The surface covered by this nanobody, on a 3'-5' exonuclease from Eubacteriales, centred on an acidic pocket, with a hydrophobic helical patch to one side and loops bearing tyrosines and lysines to the other.

Target sequence: MLESLFQTYDSVIVLDTETTGVNCKSDEIIELGFLRLDRAGERTEEDYLIRLSPGRRLPPVITQLTGIREDELFQNGVEKDVAAEAFVRSLAGEKPLVCAYNAQFDLCFLFYFLHRLGCDGVLQKAQFLDIMAIYKDRRDYPHKLCNAVESYGVDGVNSHRAVDDVNAALEVLLAMERERGDIERYINLFGYNPKYGPPKPQIGSVRYEPQPYQRQKLLYE

Starting nanobody: QVQLVESGGGLVQAGGSLRLSCAASGFIFSIVTLHWYRQAPGKEREWVAAIEAKGDDTHYADSVKGRFTISRDNAKNTVYLQMNSLKPEDTAVYYCNVDWVYHATLSLQYWGQGTQVTVSS

Predicted starting complex, target first:
């Protein structure tokens, strides 16, 4: 299971976030879920609802979109530094690989979340993999995680927890590795829709290439 | 409260046409991509068509390209599927579905109850 990756990386982290909006600089993470798989085969999973900053409100549209209510953030959410410390601990070792499904979104939120707490420097040792970029090269639109789950016949997601999406994303990644042994070619290589242009901001270690819906070549070609 | 209600299904002969509707409420219609899916007996749910929130761009599964047309009426919070040149293999329950443009991994999904389409040979 991901054995070729563990020749290079100490750990593989798969993460997912829910947020108050789309602007990674001004909006906040309200749920952070992640798993860590290490070279020894140990697997840990964590999921945190995260309290809003003082004076912030959860826009009602976010509850409509995510099912997360403001009252449960107050009742069940942890302070930001608690979630950040747990995530920083998951990056232990020399070479973590950090994965997400649509990773540009989650990583930009994660960067500013850690930056506000003064601990974004931990990301400097990580390399990044967008699981969705692989899936876009393998299958036609649509490309949501649920479409990939159905396409590969892996375990579906029926809960409101980010960590369940994380587990589903891992199962999709494993299925794609079994289908074709080129997933490492996508490390630090993200696709974008040329209709909307490359993302802003960009992650400095990541190369961005257009990935149109009508695929003529693989993203790394 | 998010609600999706499909209608317009029925029994039709091969080569015929149907127009499905999905009335939506409880969310901001202008920020979502809307989809049609279908599920034939004993088969997995299959994506059919999508219409994006921005620009009204449309996408179709290869099996329906040129025969099906998706459209939306934002004033009525309704998405439509015009199905022409129907084939027996189009027989399925058709569902509409909402997709947030920034939530590729959102586990909470809103589905309608579905509407049955039966195409006789």
């Amino acid at each position: 299971m991901l054995e070729s990756l563990f020749q290079t990386y100490d750990s593989v982290i798969v993460l997912d976030t829910e947020t108050t909006g789309v602007n990674c600089k001004s909006d906040e993470i309200i749920e952070l879920g992640f798993l860590r798989l290490d070279r020894a085969g140990e697997r840990t999973e964590e999921d945190y609802l995260i309290r809003l900053s003082p004076g912030r409100r959860l826009p009602p549209v976010i509850t409509q979109l995510t099912g997360i209510r403001e009252d449960e953030l107050f009742q069940n959410g942890v302070e930001k530094d608690v979630a950040a410390e747990a995530f920083v601990r998951s990056l232990a070792g020399e070479k973590p690989l950090v994965c997400a499904y649509n990773a540009q979104f989650d990583l930009c939120f994660l960067f500013y979340f850690l930056h506000r707490l003064g601990c974004d420097g931990v990301l400097q040792k990580a390399q990044f993999l967008d699981i969705m970029a692989i899936y876009k090269d393998r299958r036609d639109y649509p490309h949501k995680l649920c479409n990939a789950v159905e396409s590969y016949g892996v375990d579906g997601v029926n809960s409101h927890r980010a960590v369940d999406d994380v587990n589903a994303a891992l199962e999709v990644l494993l299925a794609m590795e079994r289908e074709r042994g080129d997933i490492e070619r996508y490390i630090n290589l993200f696709g974008y829709n040329p209709k909307y242009g490359p993302p802003k901001p960009q992650i400095g270690s990541v190369r961005y290439e257009p990935q149109p819906y009508q695929r003529q070549k693989l993203l790394y070609e | 409260q998010v609600q999706l209600v499909e209608s317009g299904g029925g029994l039709v002969q091969a080569g015929g046409s149907l127009r499905l509707s999905c009335a939506a409420s409880g969310f901001i219609f202008s920020i979502v991509t809307l989809h049609w899916y279908r599920q034939a007996p004993g088969k997995e749910r299959e994506w059919v068509a999508a219409i994006e929130a921005k620009g009204d761009d449309t996408h179709y599964a290869d099996s329906v390209k040129g025969r099906f047309t998706i459209s939306r009426d934002n004033a009525k919070n309704t998405v439509y599927l015009q199905m022409n040149s129907l084939k027996p293999e189009d027989t399925a329950v058709y569902y509409c579905n909402v997709d947030w443009v920034y939530h590729a991994t959102l586990s909470l999904q809103y589905w309608g109850q579905g509407t049955q389409v039966t195409v006789s040979s």

Nothing here was measured: the structures and binding effects alike were a prediction model's presumably sensible guesses. Numbering runs sequentially along each chain, not by an antibody scheme.

## Mutant 1: L108F/Q109N

In the binder's CDR3, Leu108 rested against target His160 and Gln109 against target Cys146. Predicted binding was weaker with both replaced. No reliable pose emerged to show which edit was responsible.

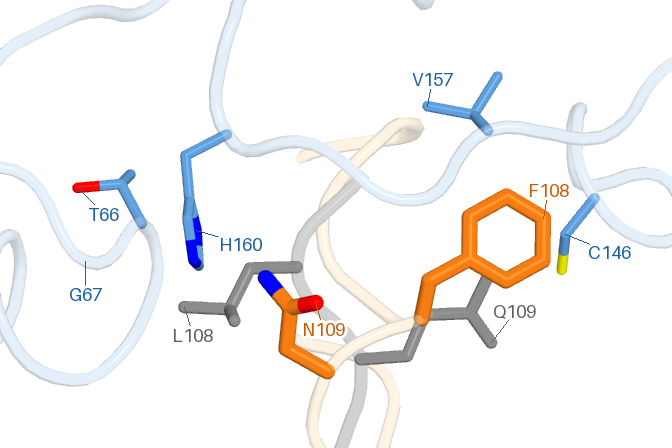
L108F/Q109N overlaid on the earlier pose near target Cys146 and His160, with old side chains gray, new ones orange and target residues blue. In every panel, a dashed line is a polar contact in that particular model; the description keeps to bonds found in a majority of the models.

## Mutant 2: I28L/S107N

Ile28 in CDR1 touched target Val61, while Ser107 in CDR3 hydrogen-bonded to the backbone of target Ser159. The modelled interaction was essentially unchanged, and the parent sequence stayed. Leu28 had no steady partner and Asn107 only grazed the target, suggesting that neither original contact was indispensable.

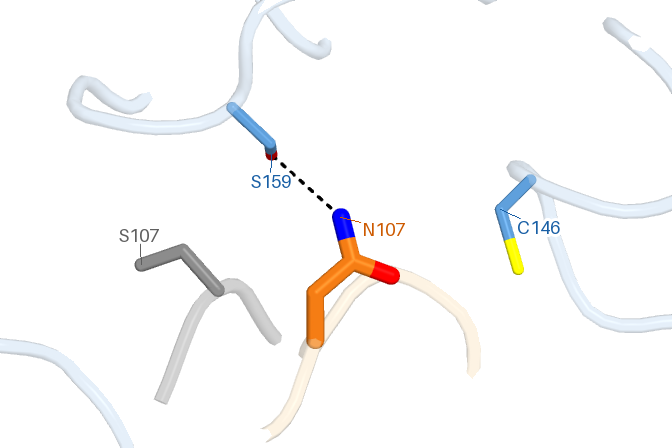
S107N near target Cys146 and Ser159, with the old binder overlaid on the new pose.

## Mutant 3: H35Y/Y102I

His35 in CDR1 lay against target Tyr141, and Tyr102 in CDR3 against target Val22, Leu65 and Phe105. This mutant was predicted to bind worse and could not be placed with confidence. Crowding at 35 or the loss of a broad aromatic face at 102 could have been the cause.

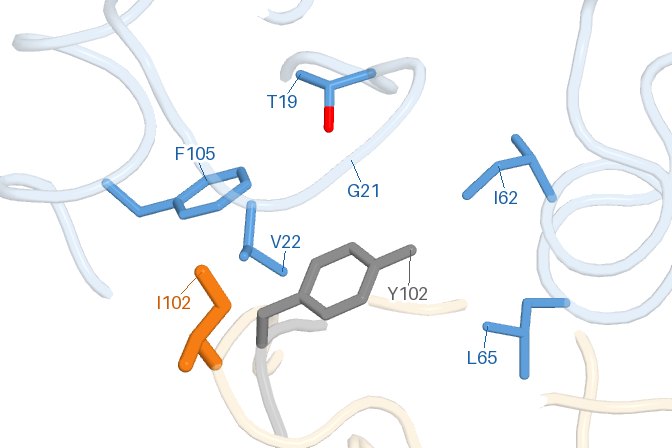
Y102I beside target Val22, Leu65 and Phe105.

## Mutant 4: S107R

Binder Ser107, with its hydrogen bond to the target's Ser159 backbone, became arginine. Predicted binding was stronger, and this became the parent sequence. In a shifted pose, Arg107 formed a salt bridge with target Glu31 and hydrogen bonds to the backbones of target Thr66 and His160. Its length and charge probably reached partners that serine and asparagine could not, outweighing hydrogen bonds lost at binder Ala104 and Thr105.

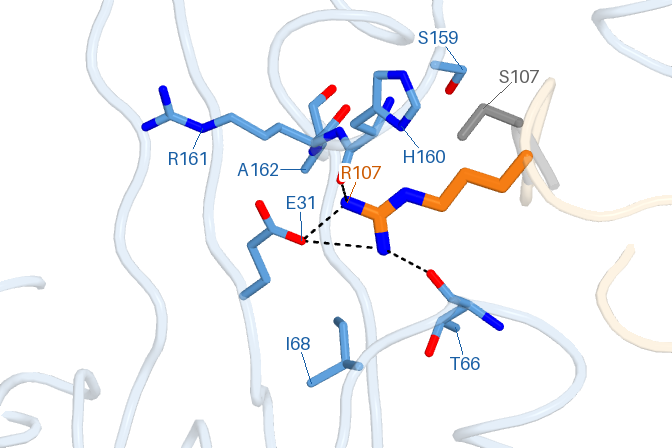
S107R among target Glu31, Thr66 and His160.

## Mutant 5: H103K

In the new parent sequence, His103 of CDR3 hydrogen-bonded to the backbone of target Thr17. With lysine there, the nanobody was predicted to bind better, and the edit was kept. Lys103 retained that bond, added a salt bridge to target Asp16 and lay along target Glu18 and Phe105. Binder Ala104 and Thr105 also recovered their lost bonds. A second flexible cation apparently suited the pocket's clustered carboxylates.

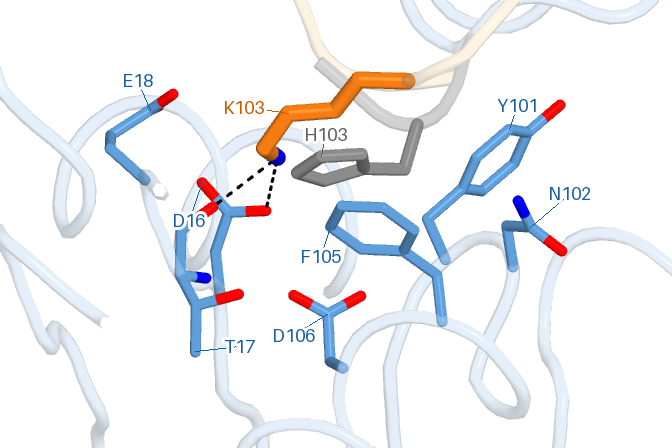
H103K beside target Asp16, Thr17, Glu18 and Phe105.

## Mutant 6: G26L/E52Y

The backbone of Gly26 in CDR1 hydrogen-bonded to target Gln64, and Glu52 in CDR2 to target Tyr196. The modelled interaction became far weaker, with no dependable pose. An extra ring may have fitted poorly among the target's tyrosines, though neither edit was tested alone.

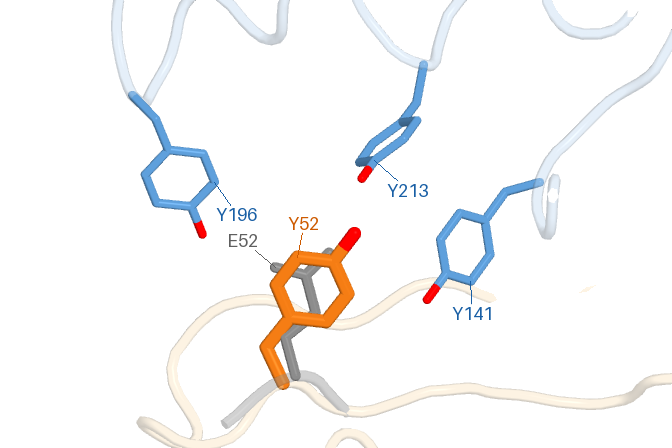
E52Y overlaid on the earlier pose near target Tyr141, Tyr196 and Tyr213.

## Mutant 7: A50P/L108V

Ala50 in CDR2 sat against target Tyr141, and binder Leu108 by now against target Leu65 and Thr66. By the model, this mutant was much less likely to bind, and its placement was uncertain. Proline might have disturbed the local backbone, or the shorter valine might have fallen short of the helix.

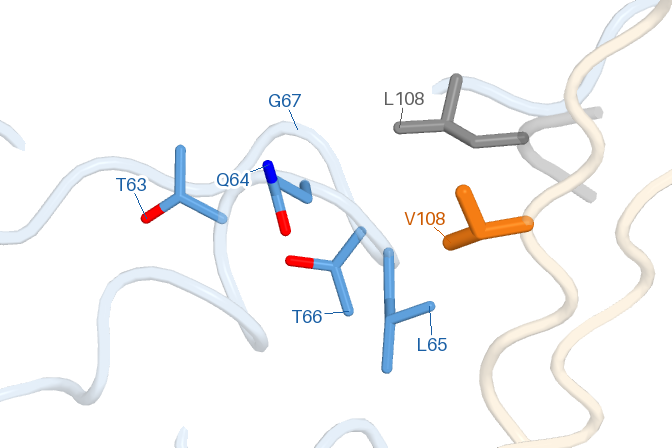
L108V overlaid on the earlier pose near target Leu65 and Thr66.

## Mutant 8: A104D/L106R

In CDR3, Ala104 nestled against target Tyr101 and Asn102 and shared a main-chain hydrogen bond with target Leu145, while Leu106 touched target Leu65. Predicted binding was far weaker. Although Arg106 gained a salt bridge to target Asp165, the intervening binder Thr105 lost its hydrogen bond to target Asp16 and its packing with Tyr101 and Leu145. That disruption, or bringing Asp104 near an acidic pocket, plausibly cost more than the bridge returned.

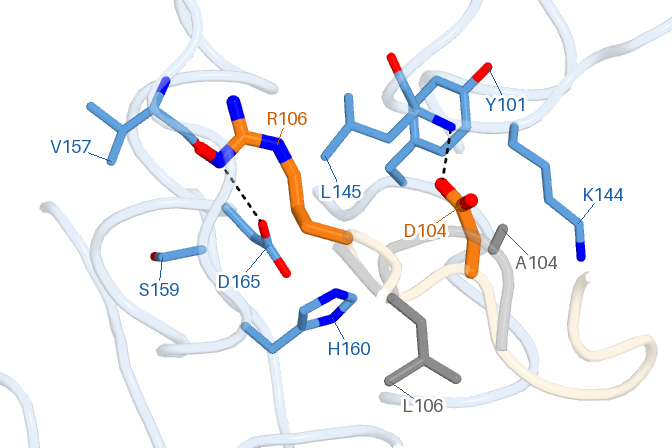
A104D/L106R among target Tyr101, Leu145, Val157 and Asp165.

## Mutant 9: W100Y

Trp100 in CDR3 leaned on target Leu65. The tyrosine version was predicted to bind worse. It touched the same leucine, so the contacts did not explain the difference; perhaps the larger indole buried more hydrophobic surface.

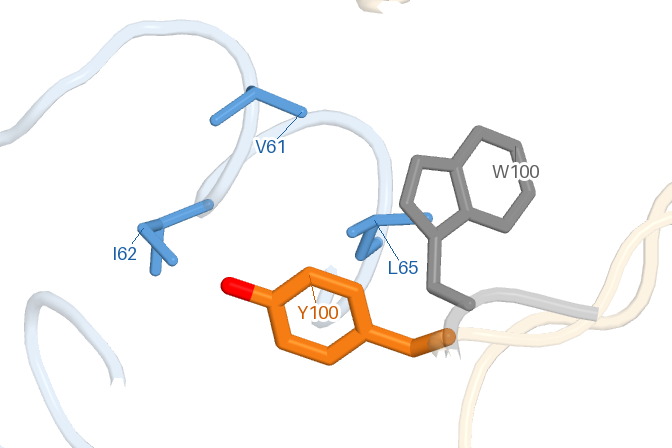
W100Y beside target Val61, Ile62 and Leu65.

## Mutant 10: D57G

Asp57 in CDR2 formed a salt bridge with target Lys195. Changing it to glycine made the modelled interaction much weaker and left no trustworthy pose. The charge pair was probably an anchor, although glycine could also have loosened the loop.

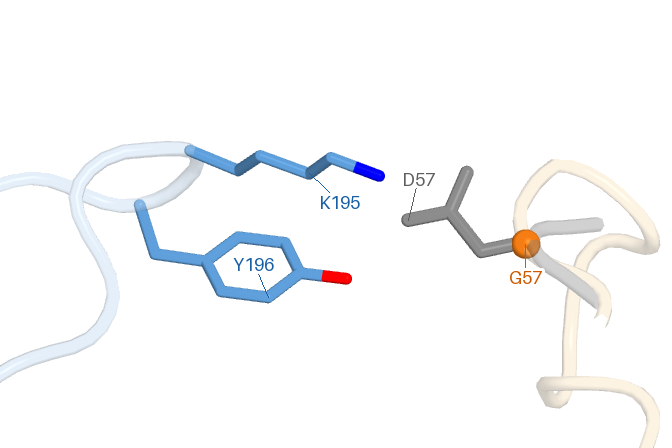
D57G overlaid on the earlier pose near target Lys195 and Tyr196.

## Mutant 11: K103I

Binder Lys103 paired with target Asp16 and contacted Thr17, Glu18 and Phe105. Isoleucine made binding less likely, by the model. Ile103 offered only a backbone hydrogen bond to target Lys144, supporting the idea that this pocket favored positive charge over hydrophobic bulk.

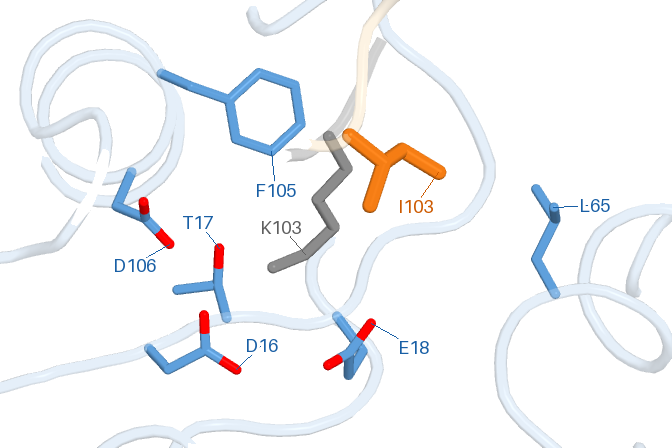
K103I near target Asp16, Thr17 and Glu18.

## Mutant 12: G26T/D99N

Binder Gly26 held its backbone bond to target Gln64, and Asp99 in CDR3 made a salt bridge with target Lys144. The double mutant was predicted to bind far worse, and no pose was convincing. Neutralizing Asp99 was a plausible cause, but its effect could not be separated from that of Thr26.

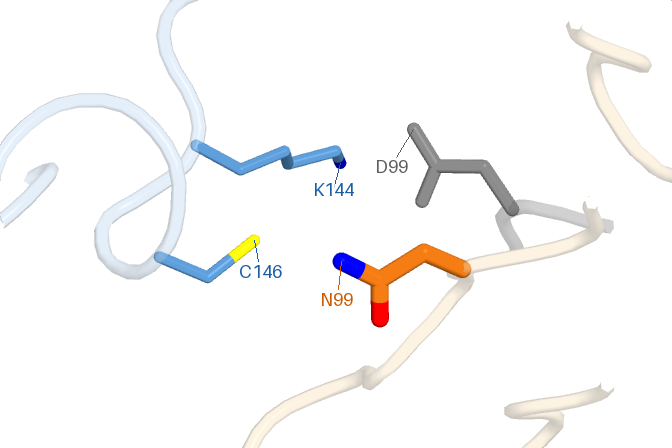
D99N overlaid on the earlier pose near target Lys144 and Cys146.

## Mutant 13: L108Q/Q109M

Binder Leu108 covered target Leu65 and Thr66, whereas Gln109 merely brushed target Cys146. Predicted binding weakened. Neither new side chain kept a steady contact, and hydrogen bonds rearranged elsewhere in CDR3. Losing leucine's nonpolar packing seemed the likelier explanation.

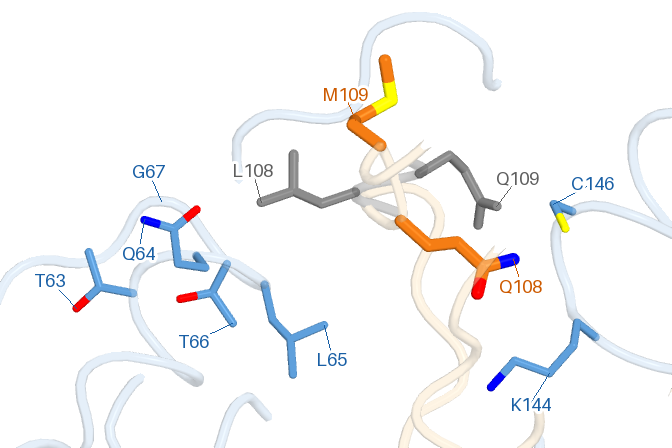
L108Q/Q109M near target Leu65, Thr66 and Cys146.

## Mutant 14: A50F

The methyl group of binder Ala50, against target Tyr141, gave way to an aromatic side chain. The model rated this mutant far less likely to bind and could not settle its position. There was probably too little room for a ring.

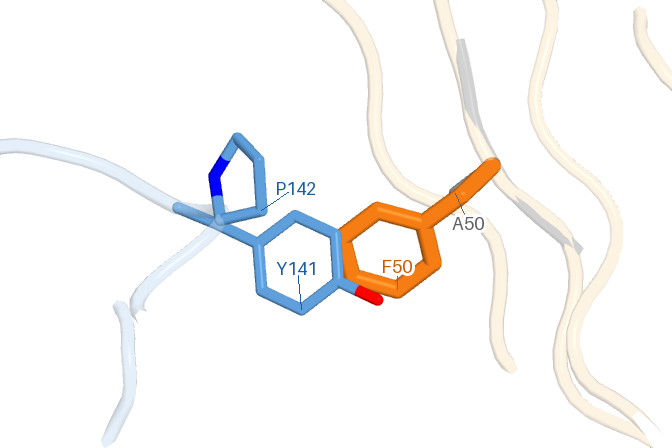
A50F overlaid on the earlier pose near target Tyr141 and Pro142.

## Mutant 15: V101G/L106I

Within CDR3, Val101 scarcely reached target Lys144, and Leu106 touched target Leu65. The modelled interaction got stronger, so both edits entered the parent sequence. The new residues only skimmed Lys144, which explained little. However, the backbones of binder Trp100 and Lys54 gained hydrogen bonds to target Lys144 and Tyr196, respectively, so the pair may have let the loops settle differently.

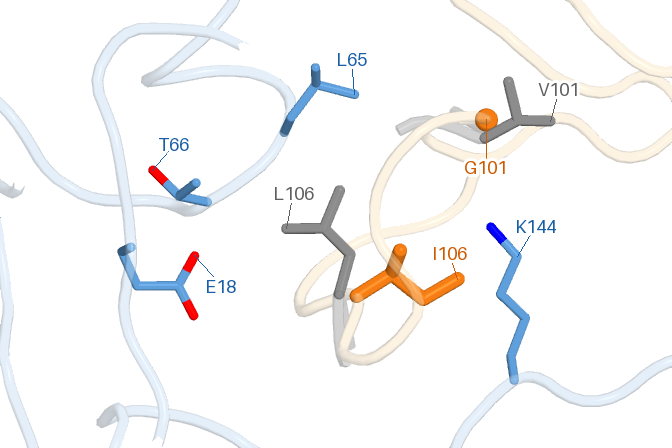
V101G/L106I near target Leu65 and Lys144.

## Mutant 16: T105H/R107K

Binder Thr105 hydrogen-bonded to target Asp16 and fitted against Tyr101, Leu145 and Asp165, while binder Arg107 now bridged target Glu18 and Glu31. Replacing both weakened predicted binding. His105 kept the Asp16 bond but lost Tyr101, and Lys107 lost the Glu18 bridge and a bond to the target's Thr66 backbone. Arginine's branched guanidinium may have mattered beyond its charge, though His105 could have contributed.

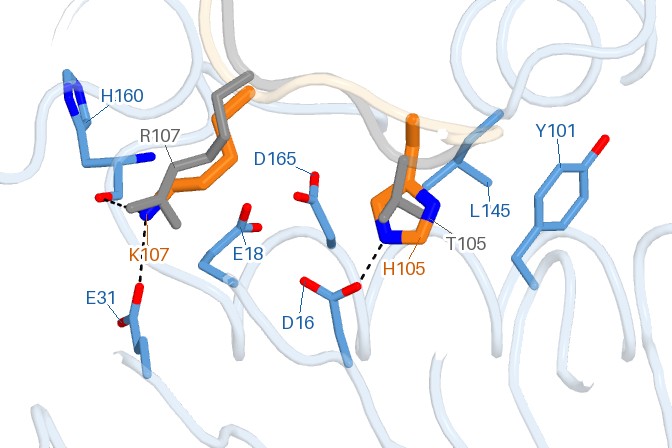
T105H/R107K among target Asp16, Glu18, Glu31 and Tyr101.

## Mutant 17: G26V/F27L

In CDR1, Gly26 bonded through its backbone to target Gln64, which Phe27 hardly touched. This mutant was predicted to bind better and became the parent sequence. Leu27 packed against target Pro60, Val61 and Gln64, and the backbones of binder Gln1, Ser25 and Leu27 all bonded to Gln64. Val26 made little contact, so the pair probably helped by reseating this segment on the helix. Glycine was evidently not essential at 26.

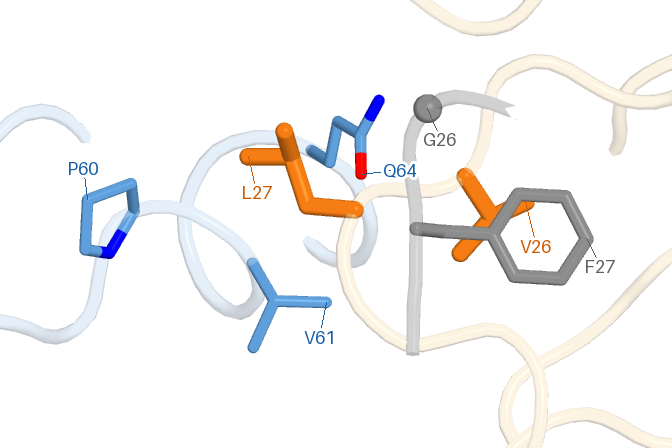
G26V/F27L beside target Pro60, Val61 and Gln64.

## What the predictions favored

The best design carried G26V/F27L/V101G/H103K/L106I/S107R. It had a confidently modelled interface and was predicted to bind far better than the starting nanobody.

Final sequence: QVQLVESGGGLVQAGGSLRLSCAASVLIFSIVTLHWYRQAPGKEREWVAAIEAKGDDTHYADSVKGRFTISRDNAKNTVYLQMNSLKPEDTAVYYCNVDWGYKATIRLQYWGQGTQVTVSS

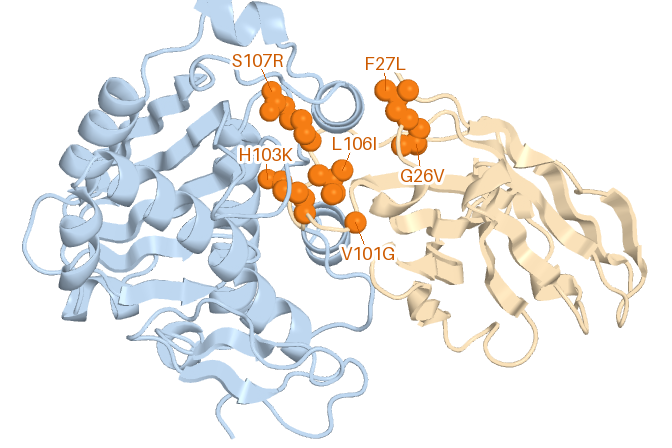
The final complex, with the target pale blue, the binder pale orange and side chains that differ from the start as orange spheres.

Most clearly, the predictions favored long cations in the acidic pocket: binder Lys103 near target Asp16 and Glu18 (its final salt-bridge partner), and binder Arg107 reaching Glu18 and Glu31. Each was supported by a single edit. Between them, small Ala104 and Thr105 supplied close packing and hydrogen bonds. The target's helical patch appeared to suit hydrophobic groups, namely binder Leu27, Trp100 and Leu108, along with backbone bonds to target Gln64. On the other flank, the model favored a small residue at binder position 50 against target Tyr141, an acid at 57 for target Lys195, and probably another at 99 for target Lys144.

The changes to avoid, by these predictions, were bulk at 50, loss of Asp57, a smaller ring at 100 and a hydrophobic residue at 103. Paired edits also cautioned, less conclusively, against charges at 104 and 106, an aromatic at 52 and a polar side chain at 108.